# Fitting a nanobody to a surface loop of catechol 2,3-dioxygenase

The site considered here, on a catechol 2,3-dioxygenase from Pseudomonadota, posed a mixed chemical problem. Much of it was loop, with leucines alternating with arginines, so a binder had to accommodate hydrophobic and charged side chains within a short stretch of polar backbone.

Target sequence: MFAHVQIGASDLRRMCVFYDRVLVHFGLERAAPLDAAGPAGIIWRVPARRWPQFVIGAPFDGGEATVGHGTQVSFLAAERPVVDAAWRAAMLNGGVDQGQPGLRLRYAPDFYAAYCLDPEGHKLCFVHTREVLG

Starting nanobody sequence: QVQLVESGGRLVQTGGSLRLSCAASGDTFRIEFMGWFRQAPGKEREFVAAISSDGGIIYYADSVAGRFTISRDNAKNTVALQMNSLKPEDTAIYYCAAEVPLRGDYVDQYWGQGTQVTVSS

Predicted starting complex, target first:
């Protein structure tokens, strides 16, 4: 499965506040700064587990961070109320709505999802479906 | 705007068959999926079956797979649910639903008023 996903960020402090508030709903917590074995940047992971990781950081080449057109990172929720809570946390912390919580039959009969942009415009999805929780 | 009207709910005996129908009107060309949900007394509304507007995608809940068949008639903007081998646990109000995609990842969901199906021992 995925070992990590990384996105670029320009305002790391603003982005950290956003992801701290959102990712707690998925059991992800910000890692201590001394994890030298992981990729450079700010890391969220399940406590006591090194992998998988969600990572934000400045680009390695020193250029400006950009949003990848057509990219999306989706976080798997254990139940539908988690989708609602994560979406609300995103709205309260500088995110932009891209689709309120509800069913999306296009993907599965129980695909309950919400969508947003993070404060720098990266698209996110919060989703509960038994199709993935198998 | 989309309006949905269900018909066909009634009392049947265990092992019997029943056909439900749902007619859509209004902006029906925008519908991507139509389907059926049901709600038994004291329970949450649950998914039963759905079919895409081109008929290429069909879903069934595990509890009804092999017993129920969803079909659609695009010329009449209707979907039908053929229910065979009915059990008392199929007793519920059956709701027709339609899903209309909007810009981005927004959707509108439309619901009918429901039709009662009762399966007696």
């Amino acid at each position: 499965m995925f070992a990590h996903v990384q996105i670029g960020a320009s305002d790391l402090r603003r982005m950290c506040v956003f992801y701290d508030r959102v990712l707690v709903h998925f059991g992800l917590e910000r890692a201590a700064p001394l994890d030298a074995a992981g990729p450079a940047g700010i890391i969220w992971r399940v406590p006591a587990r090194r992998w998988p990781q969600f990572v934000i950081g400045a680009p390695f080449d020193g250029g400006e961070a950009t949003v990848g057109h057509g990219t999306q990172v989706s976080f798997l929720a254990a139940e539908r109320p988690v989708v609602d809570a994560a979406w609300r946390a995103a709205m309260l912390n500088g995110g932009v709505d891209q689709g309120q919580p509800g069913l999306r039959l296009r993907y599965a009969p129980d695909f309950y999802a919400a969508y947003c942009l993070d404060p720098e415009g990266h698209k996110l999805c919060f989703v509960h479906t038994r199709e993935v929780l198998g | 705007q989309v309006q949905l009207v269900e018909s066909g709910g009634r009392l049947v005996q265990t092992g019997g068959s029943l056909r439900l129908s749902c007619a859509a009107s209004g902006d029906t060309f925008r519908i991507e999926f139509m389907g059926w949900f049901r709600q038994a007394p004291g329970k949450e509304r649950e998914f039963v079956a759905a079919i895409s507007s081109d008929g290429g995608i069909i879903y069934y809940a595990d509890s009804v797979a092999g017993r129920f068949t969803i079909s659609r008639d695009n010329a009449k903007n209707t979907v039908a649910l053929q229910m065979n081998s009915l059990k008392p646990e199929d007793t519920a109000i059956y709701y027709c639903a339609a899903e209309v995609p909007l810009r981005g990842d927004y959707v509108d969901q439309y619901w009918g008023q429901g039709t009662q199906v009762t399966v007696s021992s």

Residues were numbered sequentially along each chain, without an antibody numbering scheme. All structures and mutational effects came from computation, and none was measured experimentally.

In the starting model, the nanobody's three complementarity-determining regions (CDRs) and two framework phenylalanines met the target loop from Leu103 to Pro109, while CDR3 also reached the neighboring strands. Each trial mutated the best nanobody so far, called the working design, and was compared with it.

## Trial 1: D105E+Y106H

The predicted interaction between the target and the D105E+Y106H variant benefited. In CDR3, Glu105 retained the aspartate's salt bridge to target Lys123, its packing against target Tyr115 and its backbone hydrogen bond to target Arg104. Longer by one methylene, it also lay against Lys123 and formed a main-chain hydrogen bond with target Gln98.

Binder His106 still covered target Gln98 and Gly99 but gave up the tyrosine's hydrogen bonds to target Asp97. The glutamate's reach may have outweighed that loss, although the two contributions could not be separated. Both mutations entered the working design.

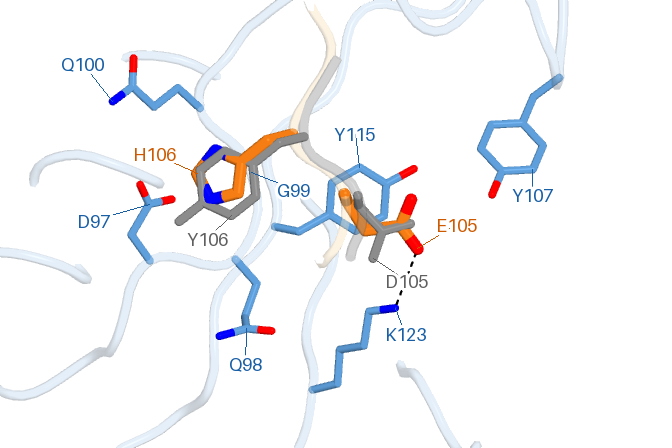
D105E+Y106H, with old side chains in gray, new ones in orange and target residues, including Asp97, Gln98 and Lys123, in blue. Only one of the repeated predictions is pictured each time, with dashes for its possible hydrogen bonds; the text follows the consensus of the predictions, so the two can differ.

## Trial 2: Y59L+E105D

The computed effect of Y59L+E105D on binding was strongly detrimental. The nanobody could not be placed reliably, so its new contacts were unknown. In CDR2, Tyr59 had hydrogen-bonded to the backbone of target Leu105 and rested on target Ala108 and Pro109. Leucine could supply neither the hydrogen bond nor the flat ring. Because Asp105 had been tolerated in the starting nanobody, albeit beside a different neighbor, Y59L was the likelier cause. Neither mutation was kept.

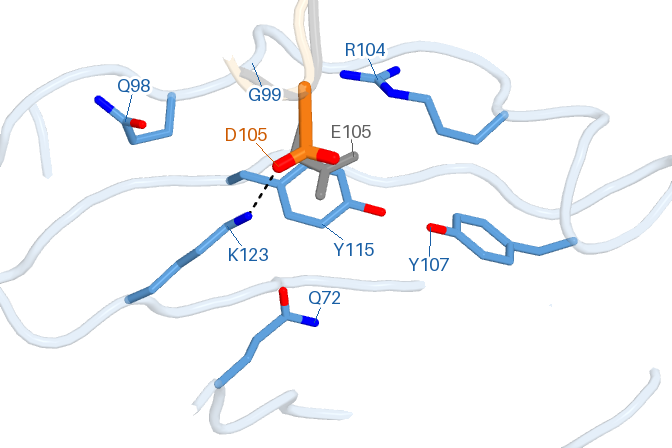
E105D near target Gln98, Arg104, Tyr115 and Lys123.

## Trial 3: E105A

Where E105A was made, the nanobody's predicted affinity slipped. Alanine preserved the backbone hydrogen bonds to target Gln98 and Arg104 and still touched target Tyr115, but both the salt bridge and the packing with target Lys123 disappeared. This suggested that reaching the lysine was a main contribution of the glutamate side chain, which stayed in the working design.

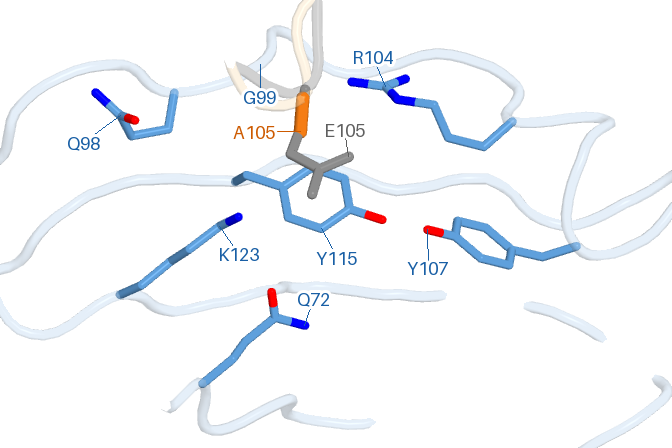
E105A among target Gln98, Arg104, Tyr115 and Lys123.

## Trial 4: Q109T

The modelled interaction with the target was essentially unaffected by Q109T. Binder Gln109, late in CDR3, had only grazed target Leu103, and the shorter threonine made no persistent contact. The position appeared peripheral, and the working design kept its glutamine.

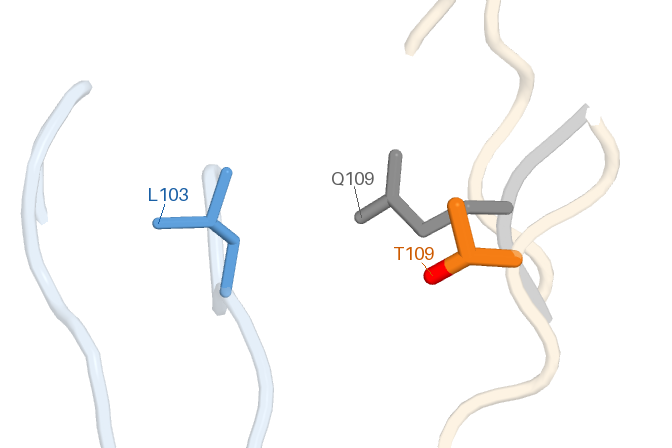
Q109T shown with target Leu103.

## Trial 5: E99V

The effect of E99V on predicted binding was detrimental. Binder Glu99, near the start of CDR3, had lain against target Arg104 and Leu105 and hydrogen-bonded to the latter's backbone. Valine made only marginal contact with that leucine. Despite the hydrophobic neighbor, a short, branched side chain apparently lacked the reach and polar tip that suited this position, and it was not retained.

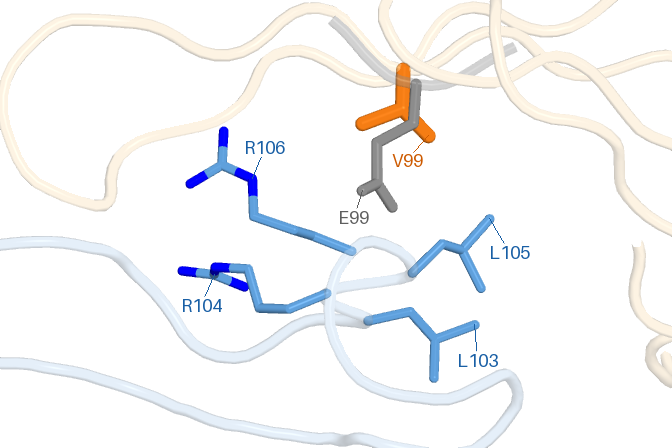
E99V beside the target loop from Leu103 to Arg106.

## Trial 6: H106E

With H106E, the nanobody's expected affinity fell sharply. No dependable model of the complex emerged, leaving only the old contacts to interpret. Binder His106 had rested on target Gln98 and Gly99, close to target Asp97. Histidine and the original tyrosine both offered a ring to this strand, whereas glutamate would have removed the ring and might have been repelled by the aspartate. The histidine remained.

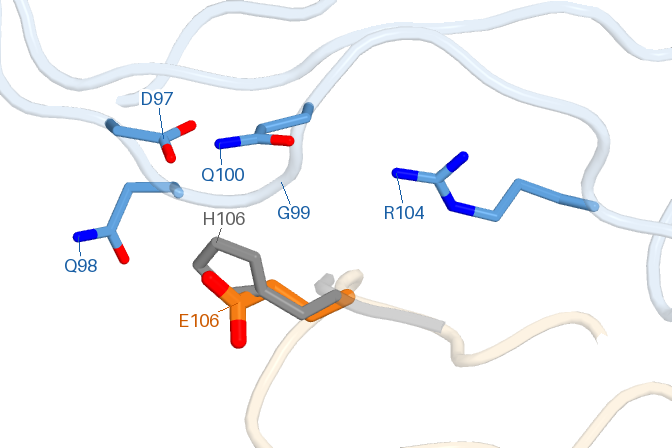
H106E beside target Asp97, Gln98 and Gly99.

## Trial 7: E99Q

The interaction between the target and the E99Q variant was predicted to benefit. Binder Gln99 maintained the packing on target Leu105 and the hydrogen bond to its backbone. It no longer lay against target Arg104, but it added a hydrogen bond to the backbone of target Leu103. Binder Tyr59 also gained contact with target Leu105.

An amide can both donate and accept hydrogen bonds, whereas a carboxylate only accepts them. Glutamine therefore probably matched the loop's backbone better while keeping the length that valine had lacked. E99Q was carried forward.

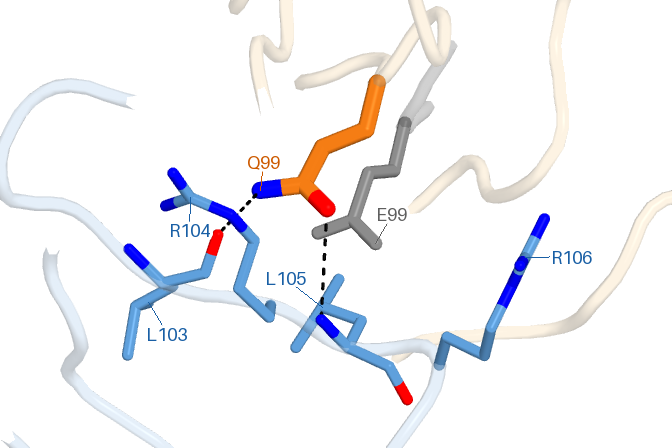
E99Q with target Leu103, Arg104, Leu105 and Arg106.

## Trial 8: E32Y+V107I

The modelled effect of E32Y+V107I on binding was unfavorable. In CDR1, Tyr32 still leaned on target Arg106 but could not reproduce the glutamate's salt bridge. In CDR3, Ile107 met target Arg104 as valine had, while elsewhere binder Tyr59 lost its packing against target Leu105. The missing charge pair was the simplest explanation, although a cost from the larger isoleucine could not be excluded. Both mutations were set aside.

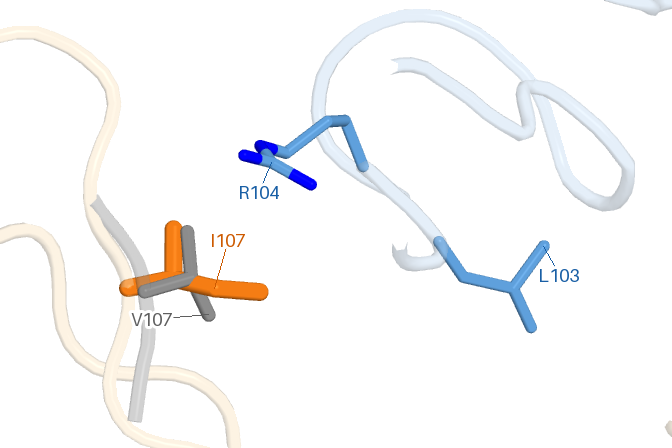
V107I next to target Leu103 and Arg104.

## Trial 9: Y59Q+E105T

Where Y59Q+E105T was introduced, computed affinity dropped steeply. The variant had no trustworthy bound arrangement. Glutamine removed the binder ring that had covered target Ala108 and Pro109, and uncharged threonine could not form a salt bridge with target Lys123. Trial 3 had suggested a cost for the latter loss, but each mutation's share here was unresolved. The working design was unchanged.

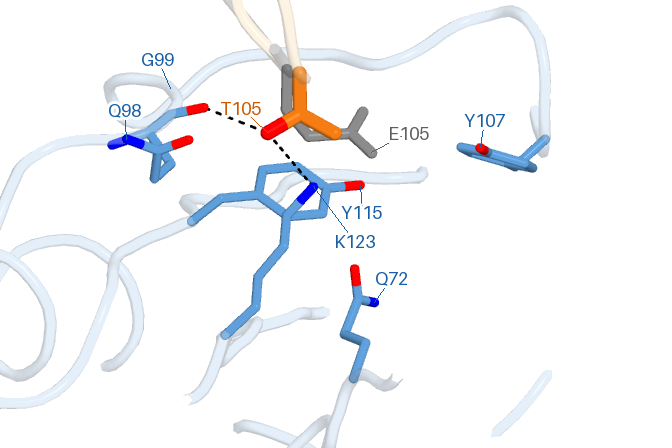
E105T near target Gln98, Tyr115 and Lys123.

## Trial 10: E32V+E105F

The predicted interaction between the target and the E32V+E105F variant suffered severely. New contacts could not be assigned with confidence. The two binder glutamates had paired with target Arg106 and Lys123, respectively, and hydrophobic replacements would have left both positive charges without those partners. This double loss plausibly contributed, as might the bulk of phenylalanine. Both glutamates were retained.

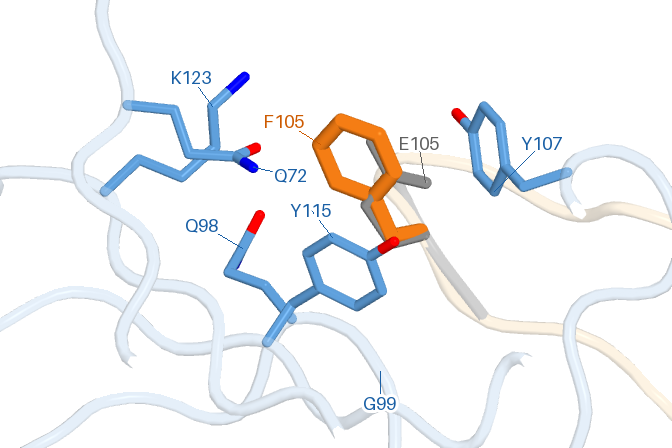
E105F with target Gln98, Tyr107, Tyr115 and Lys123.

## Trial 11: Y59W

The computed effect of Y59W on binding was favorable. Like tyrosine, binder Trp59 hydrogen-bonded to the backbone of target Leu105 and covered target Ala108 and Pro109. It ceased to pack against that leucine, which binder framework Phe47 now touched. The similar contacts did not fully explain the gain, but the indole may have offered a broader surface while preserving a hydrogen-bond donor. Y59W joined the working design.

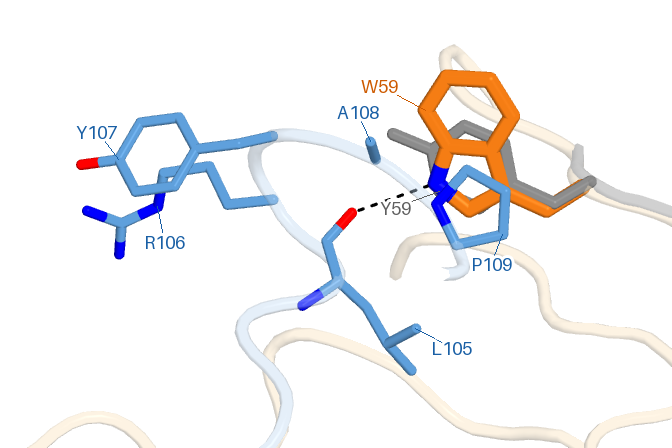
Y59W alongside target Leu105, Ala108 and Pro109.

## Trial 12: W59F+Q99R

With W59F+Q99R, predicted affinity declined greatly. The nanobody adopted a different pose, with its Phe59 against a patch including target Arg30, Pro33 and Ile42, and its Arg99 hydrogen-bonded to the backbone of target Gly38. Phenylalanine lacked a side-chain donor, and arginine would have brought bulk and positive charge to an arginine-bearing loop. Together they probably undermined both side-chain attachments to that loop's backbone. Neither was adopted.

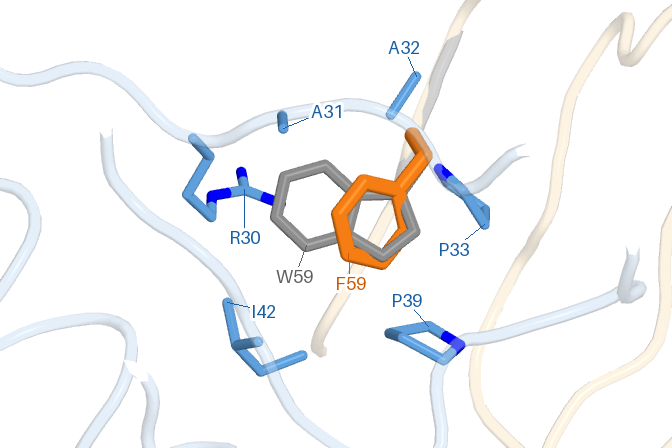
W59F, with the old binder laid onto the new pose, near target Arg30, Pro33, Pro39 and Ile42.

## Trial 13: F33Y

The modelled interaction between the target and the F33Y variant suffered. In CDR1, Tyr33 touched target Leu105 and Arg106 just as phenylalanine had, so the contacts did not account for the decline. One possibility was that the added hydroxyl became partly buried without a hydrogen-bonding partner. The mutation was discarded.

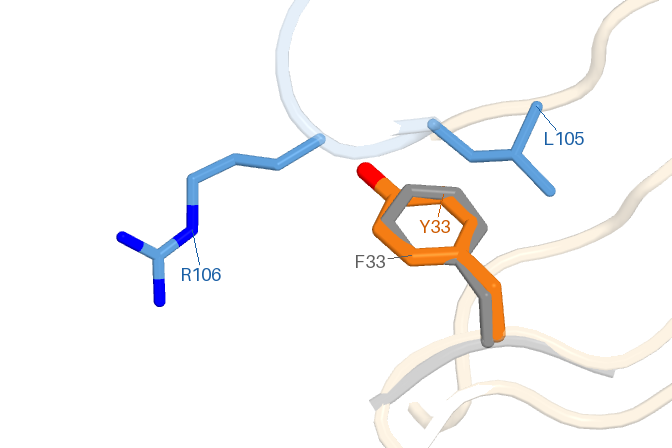
F33Y beside target Leu105 and Arg106.

## Trial 14: F33I+G104Y

The effect of F33I+G104Y on binding was predicted to be favorable. Binder Ile33 stayed against target Leu105 but lost contact with target Arg106. Binder Ile57 in CDR2 now met that arginine, and framework Phe37 joined the packing around the leucine. In CDR3, Tyr104 lay against target Gln98, which glycine had scarcely reached. The gain could have come from hydrophobic repacking, from the added ring or from both, and the pair was carried forward.

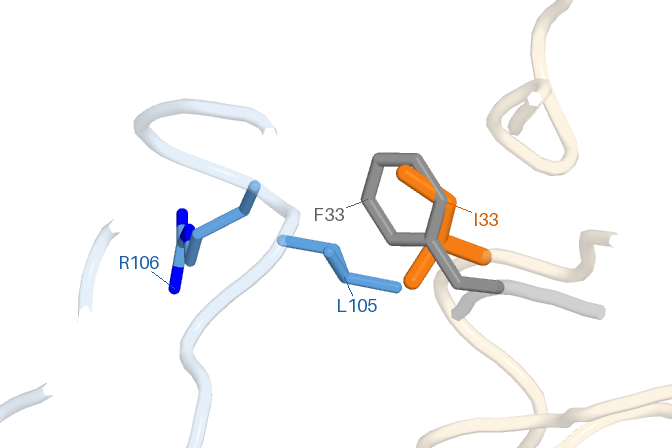
F33I beside target Leu105 and Arg106.

## Trial 15: Y104V+H106W

Where Y104V+H106W was made, expected affinity fell far below that of the working design. Binder Tyr104 and His106 had together covered target Gln98 and Gly99, with a main-chain hydrogen bond between the histidine and the glutamine. The variant settled differently, placing its Val104 on target Phe60 and its Trp106 on target Ala37, Gly38 and Pro39. Tryptophan may have crowded the original strand while valine covered less of it, but neither was tested alone. The pair was not kept.

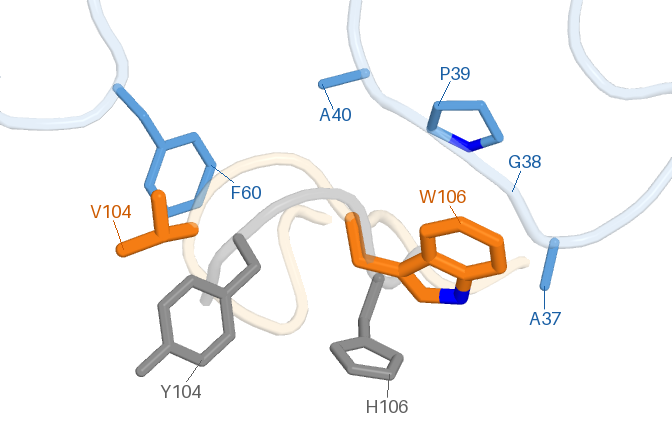
Y104V+H106W, with the old binder laid onto the new pose, near target Ala37, Gly38, Pro39 and Phe60.

## The resulting design and the target's preferences

The best design overall came from trial 14 and carried F33I+Y59W+E99Q+G104Y+D105E+Y106H. Its predicted binding was far better than that of the starting nanobody, and its interface was modelled with confidence.

Final sequence: QVQLVESGGRLVQTGGSLRLSCAASGDTFRIEIMGWFRQAPGKEREFVAAISSDGGIIWYADSVAGRFTISRDNAKNTVALQMNSLKPEDTAIYYCAAQVPLRYEHVDQYWGQGTQVTVSS

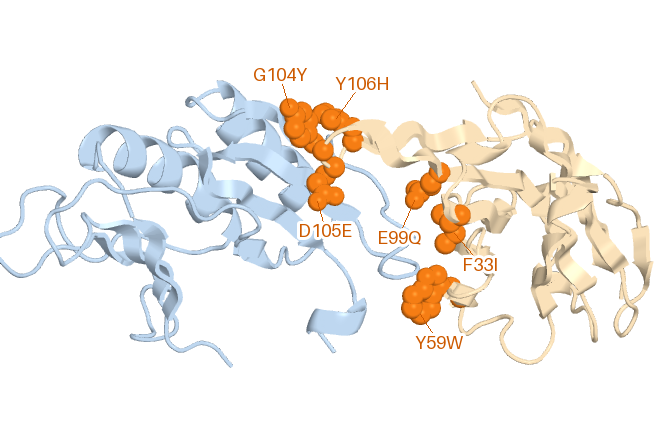
The whole final complex, with the target in pale blue, the binder in pale orange and side chains that differ from the start as orange spheres.

The predictions favored a binder that surrounded target Leu105 with hydrophobic side chains while hydrogen-bonding to the loop's backbone. Binder Ile33, Phe37 and Phe47 supplied the packing. The hydrogen bonds came from a neutral amide at binder position 99 and an aromatic donor at position 59, where tryptophan fared best.

Around this center, the models favored binder Glu32 opposite target Arg106 and binder Glu105 opposite target Lys123. Rings at binder positions 104 and 106 covered target Gln98 and Gly99, although the tyrosine and histidine each arrived with a second mutation. Binder position 109 appeared to matter little.

Among single changes to the binder, the predictions disfavored a short hydrophobe at 99, loss of the acid at 105, an acid at 106 and a ring hydroxyl at 33. Paired mutations further suggested avoiding loss of the charge at 32, loss of the ring or donor at 59, arginine at 99, and valine at 104 combined with tryptophan at 106.